# Mutating a minibinder against a Streptomyces 2OG-Fe(II) oxygenase

The target is a 2OG-Fe(II) oxygenase from Streptomyces.

Target sequence: MAAIDDVLEAVEHTLGVPCQHTEPSYSLNAHNDGDFYRPHQDTSAEFAPRRLLTFVYYLHRTPRPFDGGELRVFDAALPLHTETAGRWQERTWRDWEPEHDSIVFFLPAAWHEVRPVSCPSKHHADSRFAINGWLCSPDPANRGNDASP

Starting binder: MKIEKKGYEIEAIYDPKFNVLIFRPPNLKEILKKMSPEEFKEILNEFLEMVKENLEELEEEEEEEQ

This is the structural model for those sequences.
Amino acid sequence: MAAIDDVLEAVEHTLGVPCQHTEPSYSLNAHNDGDFYRPHQDTSAEFAPRRLLTFVYYLHRTPRPFDGGELRVFDAALPLHTETAGRWQERTWRDWEPEHDSIVFFLPAAWHEVRPVSCPSKHHADSRFAINGWLCSPDPANRGNDASP
Amino acid sequence: MKIEKKGYEIEAIYDPKFNVLIFRPPNLKEILKKMSPEEFKEILNEFLEMVKENLEELEEEEEEEQ
């Protein structure tokens, strides 16, 4: 809807000071027909270790003009000492639908994905929009770089 | 669950198995415009403490099973 700038202002007002050193601002992402994001983590011991929480604010036309696009989050109940790649395949998961004007928080180390979007119109304005960013530890001892995906 | 902070009452959904917290009150955008960053961080810090406790309990259970 024409209120995207208004939502960005609100998100920036409340959540706009995430990570200290490289200050990656939040980003606006769009997923249209056939778009997805494969399972991944937003942090690890070697990648962006200061991210404490991932946030995603959802916005889209109402009624929702697309199907799919669920946030699939893999459970965190398994022992975290298993650090090998591919551990998401053995975890249970739950899907969360993108609800207009809602915000979700989850752990950056949690495996998660965006399920494929189906948008019959293929019009950009009918996309799944999300404003995502991170809350970070203010720990000044962290000298690591904030890597972009 | 309900989170009450400095005059705001926000109903949230928390799933501890996945450590996911969702806010979807009516007019969330307007709440974000009015709430200060400090007030919102206090709410999120409470959530982070719950997550820390949950993870610490899982580590303790694992050690006892070993």

All structures and binding outcomes here are predictions from modeled interfaces, not measurements.

## 1. Ile22Leu, Leu55Arg, Glu62Leu

Binder strand residue Ile22 packs against target Trp96 and Val104. On the second helix, Leu55 grazes target Ala76 and Leu80, and Glu62 meets Pro79 and His81. The mutant's predicted affinity is lower than that of the starting design, which remains the incumbent. Leu22 keeps both partners, but Arg55 finds none and Leu62 retains only target Pro79, so lost peripheral packing may be responsible.

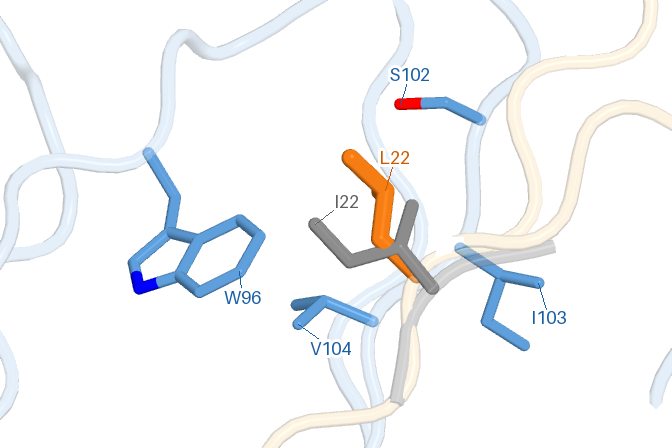
Ile22Leu near target Trp96 and Val104, with the old side chain gray, the new one orange and target residues blue. The close-ups each come from a single predicted structure, whose polar contacts are dashed; a bond that most other predictions lack is treated as absent in the text.

## 2. Phe23Leu, Ser36Thr, Leu44Gln

Strand residue Phe23 packs against target Ile103 and Phe105, loop residue Ser36 has no steady partner, and Leu44 on the second helix touches target Phe105. Predicted binding moves sharply upward, and all three mutations enter the incumbent. Leu23 preserves the packing and the backbone hydrogen bond to target Ile103, Thr36 brushes target Thr14, and Gln44 adds target Leu53 and Leu135. A smaller residue at 23 may let the helices settle closer, though no mutation is isolated.

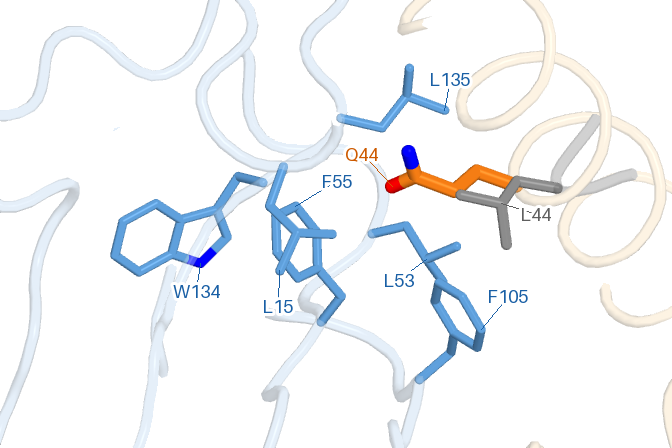
Leu44Gln with target Leu53, Phe55, Phe105 and Leu135.

## 3. Phe18Arg, Phe40Tyr

Loop residue Phe18 lies against target Val73, Phe74, Asp75 and Thr92 through Arg94. Phe40, on the second helix, contacts target Thr14, Leu15, Phe55, Ile103 and Phe105. The modeled affinity of this pair trails the incumbent's by far. No reliable binding mode emerges, perhaps because a charge or hydroxyl is costly to bury against largely nonpolar surfaces.

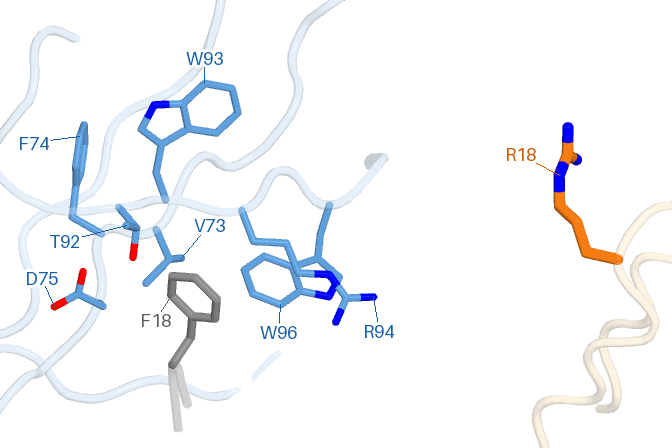
Phe18Arg, overlaid on the earlier pose, with target Val73, Phe74, Trp93 and Arg94.

## 4. Leu23Met, Leu32Ile, Pro37Glu

Leu23 contacts target Ile103 and Phe105, first-helix Leu32 meets target Val11, Leu15 and Tyr57, and Pro37 touches target His13 and Val17. Benchmarked against the incumbent, the mutant ranks far lower for predicted binding. Its placement is uncertain. Altered side-chain shapes may spoil the packing, or losing proline may loosen the start of the second helix.

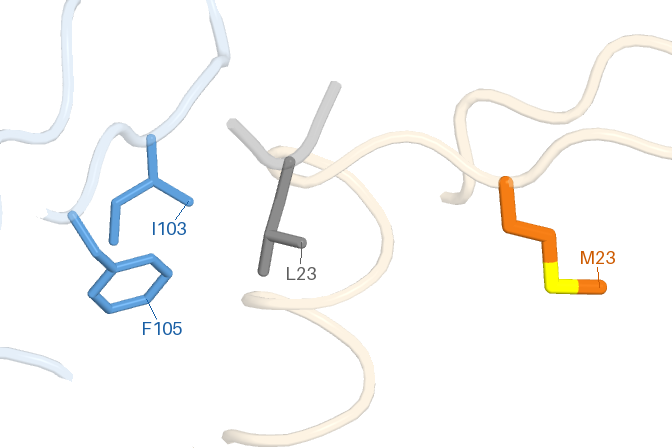
Leu23Met, overlaid on the earlier pose, with target Ile103 and Phe105.

## 5. Leu32Phe, Lys41Arg, Gln44Arg

Besides its packing, Leu32 makes a backbone hydrogen bond to target Thr14. Lys41 touches target Val17, and Gln44 meets target Leu53, Phe105 and Leu135. The mutant's affinity appears far lower than the incumbent's in the model. No convincing complex forms, plausibly because Phe32 crowds its site or Arg44 brings charge into a hydrophobic patch.

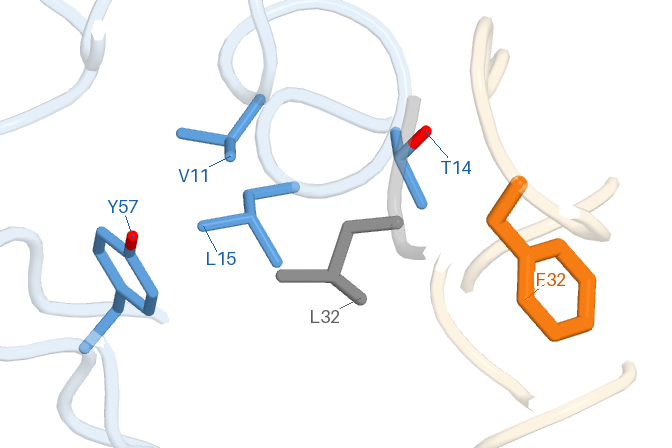
Leu32Phe, overlaid on the earlier pose, with target Val11, Thr14, Leu15 and Tyr57.

## 6. Leu23Tyr, Lys33Asn

Leu23 rests on target Ile103 and Phe105, and first-helix Lys33 on target Ala10. Predicted binding turns steeply downward. The model cannot place the binder with confidence. Tyrosine may be too bulky and polar at 23, and asparagine is also a poor helix former.

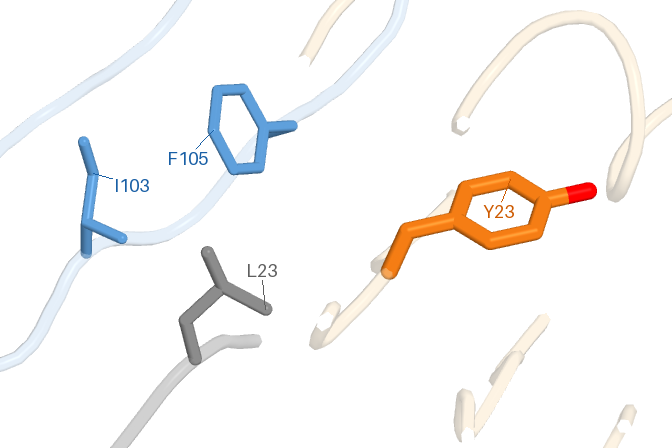
Leu23Tyr, overlaid on the earlier pose, with target Ile103 and Phe105.

## 7. Phe40Met, Gln44Met, Glu62Leu

Phe40 and Gln44 cover neighboring hydrophobic surfaces around target Phe105, while Glu62 only skims target Leu78 and Leu80. The computed affinity falls well short of the incumbent's. The binder shifts, leaving Met40 with only target Leu15, Met44 with only target Phe105, and Leu62 with no steady partner. A flexible methionine may poorly replace the broad ring at 40.

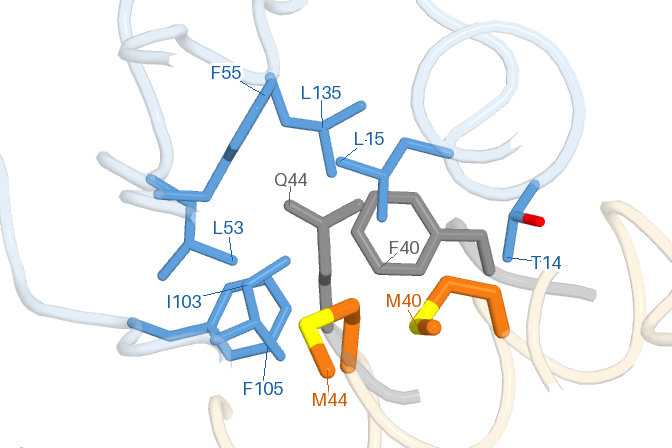
Phe40Met and Gln44Met with target Leu15, Leu53, Phe55 and Phe105.

## 8. Arg24Tyr, Thr36His

Arg24, just past the binder's strand, forms a salt bridge with target Glu99, and Thr36 lightly touches target Thr14. This mutant ranks far below the incumbent for predicted binding. It has no dependable pose. Tyrosine cannot supply the charge pairing, which may explain part of the loss.

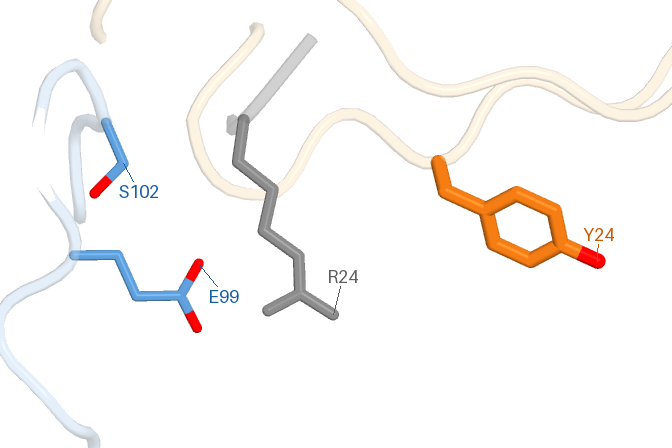
Arg24Tyr, overlaid on the earlier pose, with target Glu99 and Ser102.

## 9. Met35Gln, Glu62Asp

Loop residue Met35 packs against target Thr14 and hydrogen-bonds to it through the backbone, while Glu62 grazes target Leu78 and Leu80. Affinity is predicted to be much lower than the incumbent's. The binding mode is unresolved, and these modest contacts do not explain so large a drop.

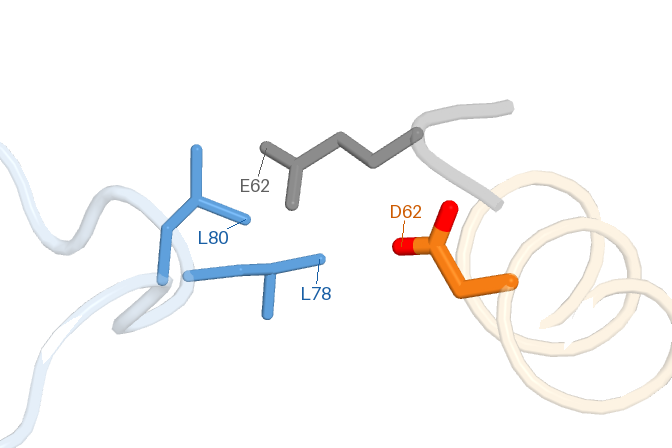
Glu62Asp, overlaid on the earlier pose, with target Leu78 and Leu80.

## 10. Leu21Asp, Leu28Asn

Strand residue Leu21 pairs backbones with target Phe105 and packs against it. First-helix Leu28 contacts target Tyr57 and Asp101 through Ile103. The direction of modeled binding is strongly downward. No credible pose remains, probably because polar groups replace hydrophobic packing at central positions.

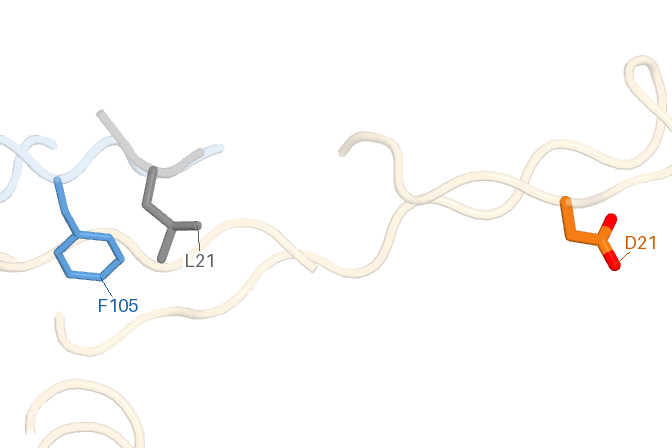
Leu21Asp, overlaid on the earlier pose, with target Phe105.

## 11. Asn19Gly, Lys33Ser, Gln44Met

Strand residue Asn19 touches target Leu107, Lys33 touches target Ala10, and Gln44 meets target Leu53, Phe105 and Leu135. The predicted affinity roughly equals that of the incumbent, which is retained. Gly19 makes only glancing contact, Ser33 keeps its partner, and Met44 adds target Val17 and Phe55. Methionine thus seems acceptable at 44, casting more suspicion on Phe40Met in mutant 7.

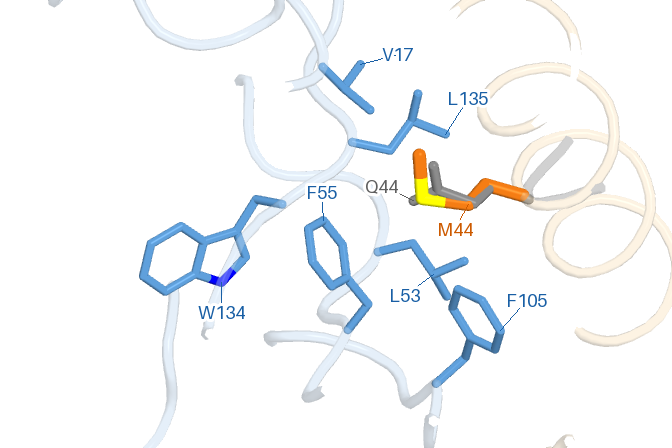
Gln44Met with target Val17, Leu53, Phe55, Phe105 and Leu135.

## 12. Phe18Tyr, Val20Tyr, Leu23Asn

Phe18 and strand residue Val20 share target Val73, Val20 also meets target Trp96, and Leu23 packs against target Ile103 and Phe105. Against the incumbent, the mutant ranks far lower in computed binding. Its pose is unreliable. Two tyrosines may crowd one patch, while Asn23 offers little hydrophobic surface.

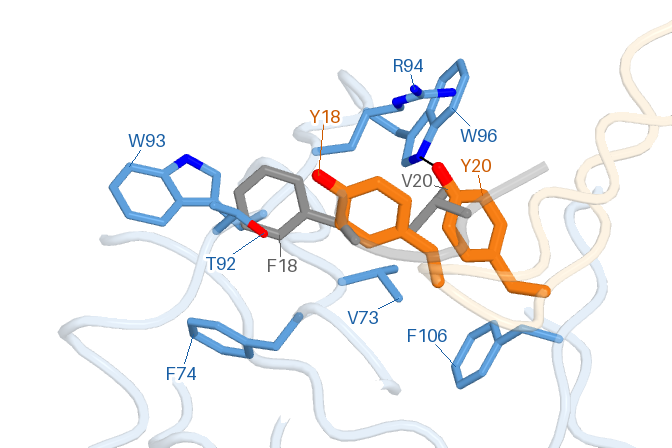
Phe18Tyr and Val20Tyr with target Val73, Phe74, Trp93 and Trp96.

## 13. Lys29Arg, Phe47Tyr

First-helix Lys29 contacts target Val7 and Asp101, and second-helix Phe47 contacts target Leu53 and Phe105. The mutant's predicted affinity is higher, and it becomes the incumbent with both mutations. Arg29 keeps a backbone hydrogen bond to target Asp101 and reaches target Val11. Tyr47 extends its packing to target Phe106 and Leu107 and hydrogen-bonds to the latter's backbone. A satisfied hydroxyl could explain the gain, but either mutation may contribute.

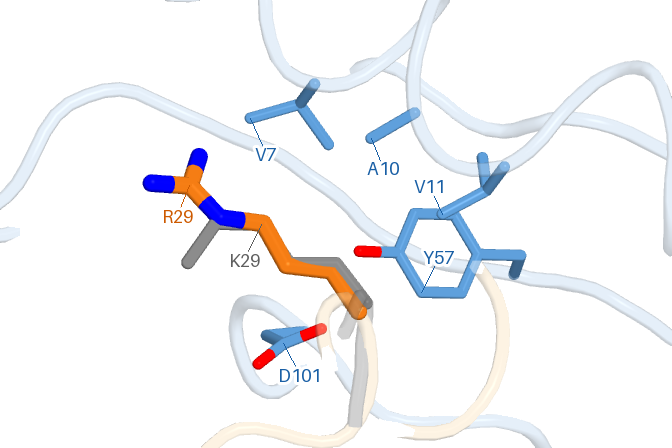
Lys29Arg with target Val7, Val11 and Asp101.

## 14. Lys17Phe, Leu23Phe

Loop residue Lys17 hydrogen-bonds to target Thr92, and Leu23 packs against target Phe105. Predicted binding moves markedly downward. Phe17 trades its hydrogen bond for contact with target Asp75. Phe23 touches target Ile103 and Phe105, but the pose shifts and binder Leu32 loses target Val11, Tyr57 and Ile103. As in mutant 2, a ring at 23 may hold the first helix away.

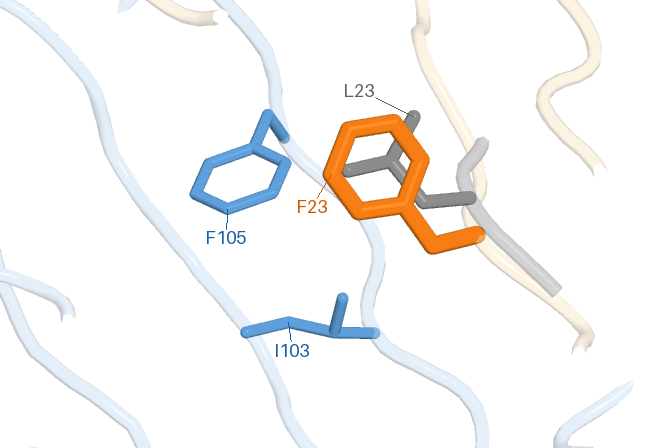
Leu23Phe with target Ile103 and Phe105.

## 15. Lys17His, Phe18Gln

Lys17 bonds to target Thr92, and Phe18 packs broadly, including against target Val73, Trp93 and Trp96. The modeled affinity about matches that of the incumbent, which stays. His17 hydrogen-bonds to target Asp75, and Gln18 to target Asp75, Trp96 and the Val73 backbone. These bonds apparently offset the lost aromatic packing, so this site can accept a polar residue.

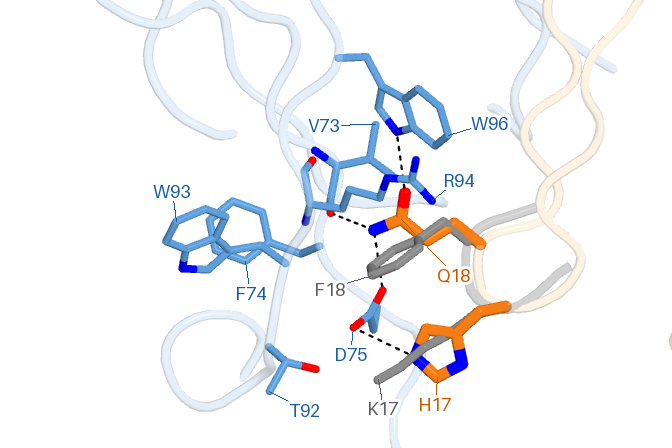
Phe18Gln and Lys17His with target Val73, Asp75, Thr92 and Trp96.

## 16. Asn27His, Lys33Arg, Phe40Leu

Loop residue Asn27 brushes target Asp101, Lys33 touches target Ala10, and Phe40 spans target Thr14, Leu15, Phe55, Ile103 and Phe105. The mutant ranks below the incumbent for predicted binding. His27 gains a backbone hydrogen bond to target Asp101, and Arg33 moves to target Asp6. Leu40 keeps only target Thr14 and Leu15, suggesting that it underfills the site.

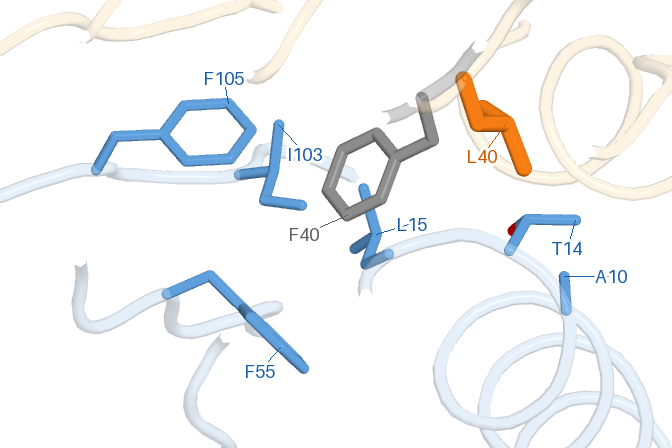
Phe40Leu with target Thr14, Leu15, Phe55, Ile103 and Phe105.

## 17. Asp15Glu, Lys17Glu

Asp15, on the binder's second strand, forms a salt bridge with target Arg94 and touches target Trp96, while Lys17 bonds to target Thr92. Predicted affinity is essentially unchanged, and the incumbent stands. Glu15 preserves both interactions. Glu17 merely grazes target Asp75, suggesting that the lost hydrogen bond matters little.

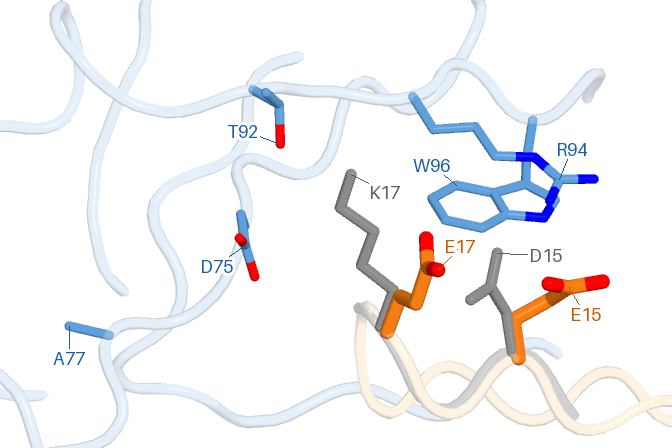
Asp15Glu and Lys17Glu with target Asp75, Thr92, Arg94 and Trp96.

## Final design and target preferences

The best design is mutant 13, which carries Phe23Leu, Lys29Arg, Ser36Thr, Leu44Gln and Phe47Tyr and is predicted to bind far better than the starting design.

Final binder: MKIEKKGYEIEAIYDPKFNVLILRPPNLREILKKMTPEEFKEIQNEYLEMVKENLEELEEEEEEEQ

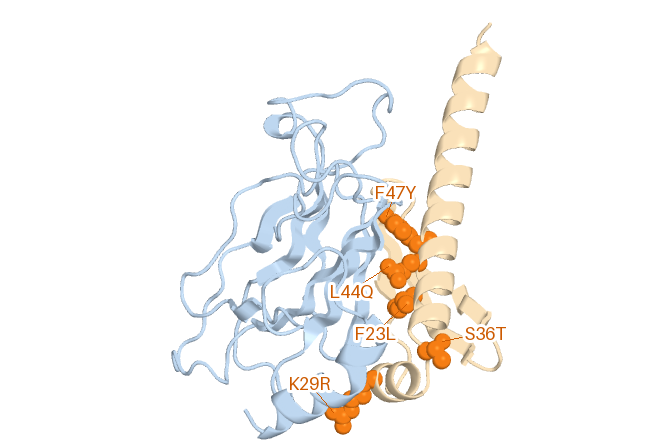
The final complex, with the target pale blue, the binder pale orange and side chains that differ from the start as orange spheres.

Every mutant combines mutations, so single-position preferences are inferences. The predictions favor a binder strand whose residues 21 and 23 pair with the backbone of target Phe105 and Ile103, with aliphatic side chains at binder positions 20 to 23. Leu28, Leu32 and Phe40 cover the hydrophobic surface between that target strand and the target helix bearing Val11 and Leu15. Glutamine or methionine suits binder position 44, and Tyr47 offers both packing and a backbone hydrogen bond.

At the edges, the predictions favor an acid at binder position 15 facing target Arg94, Arg24 facing target Glu99, and either phenylalanine or a hydrogen-bonding glutamine at 18. Binder positions 17, 19 and 33 appear more permissive. Changes to avoid, on this evidence, are aromatic rings at 23, replacements for Leu32 or Phe40, polar residues at 21 or 28, and arginine at 18 or 44.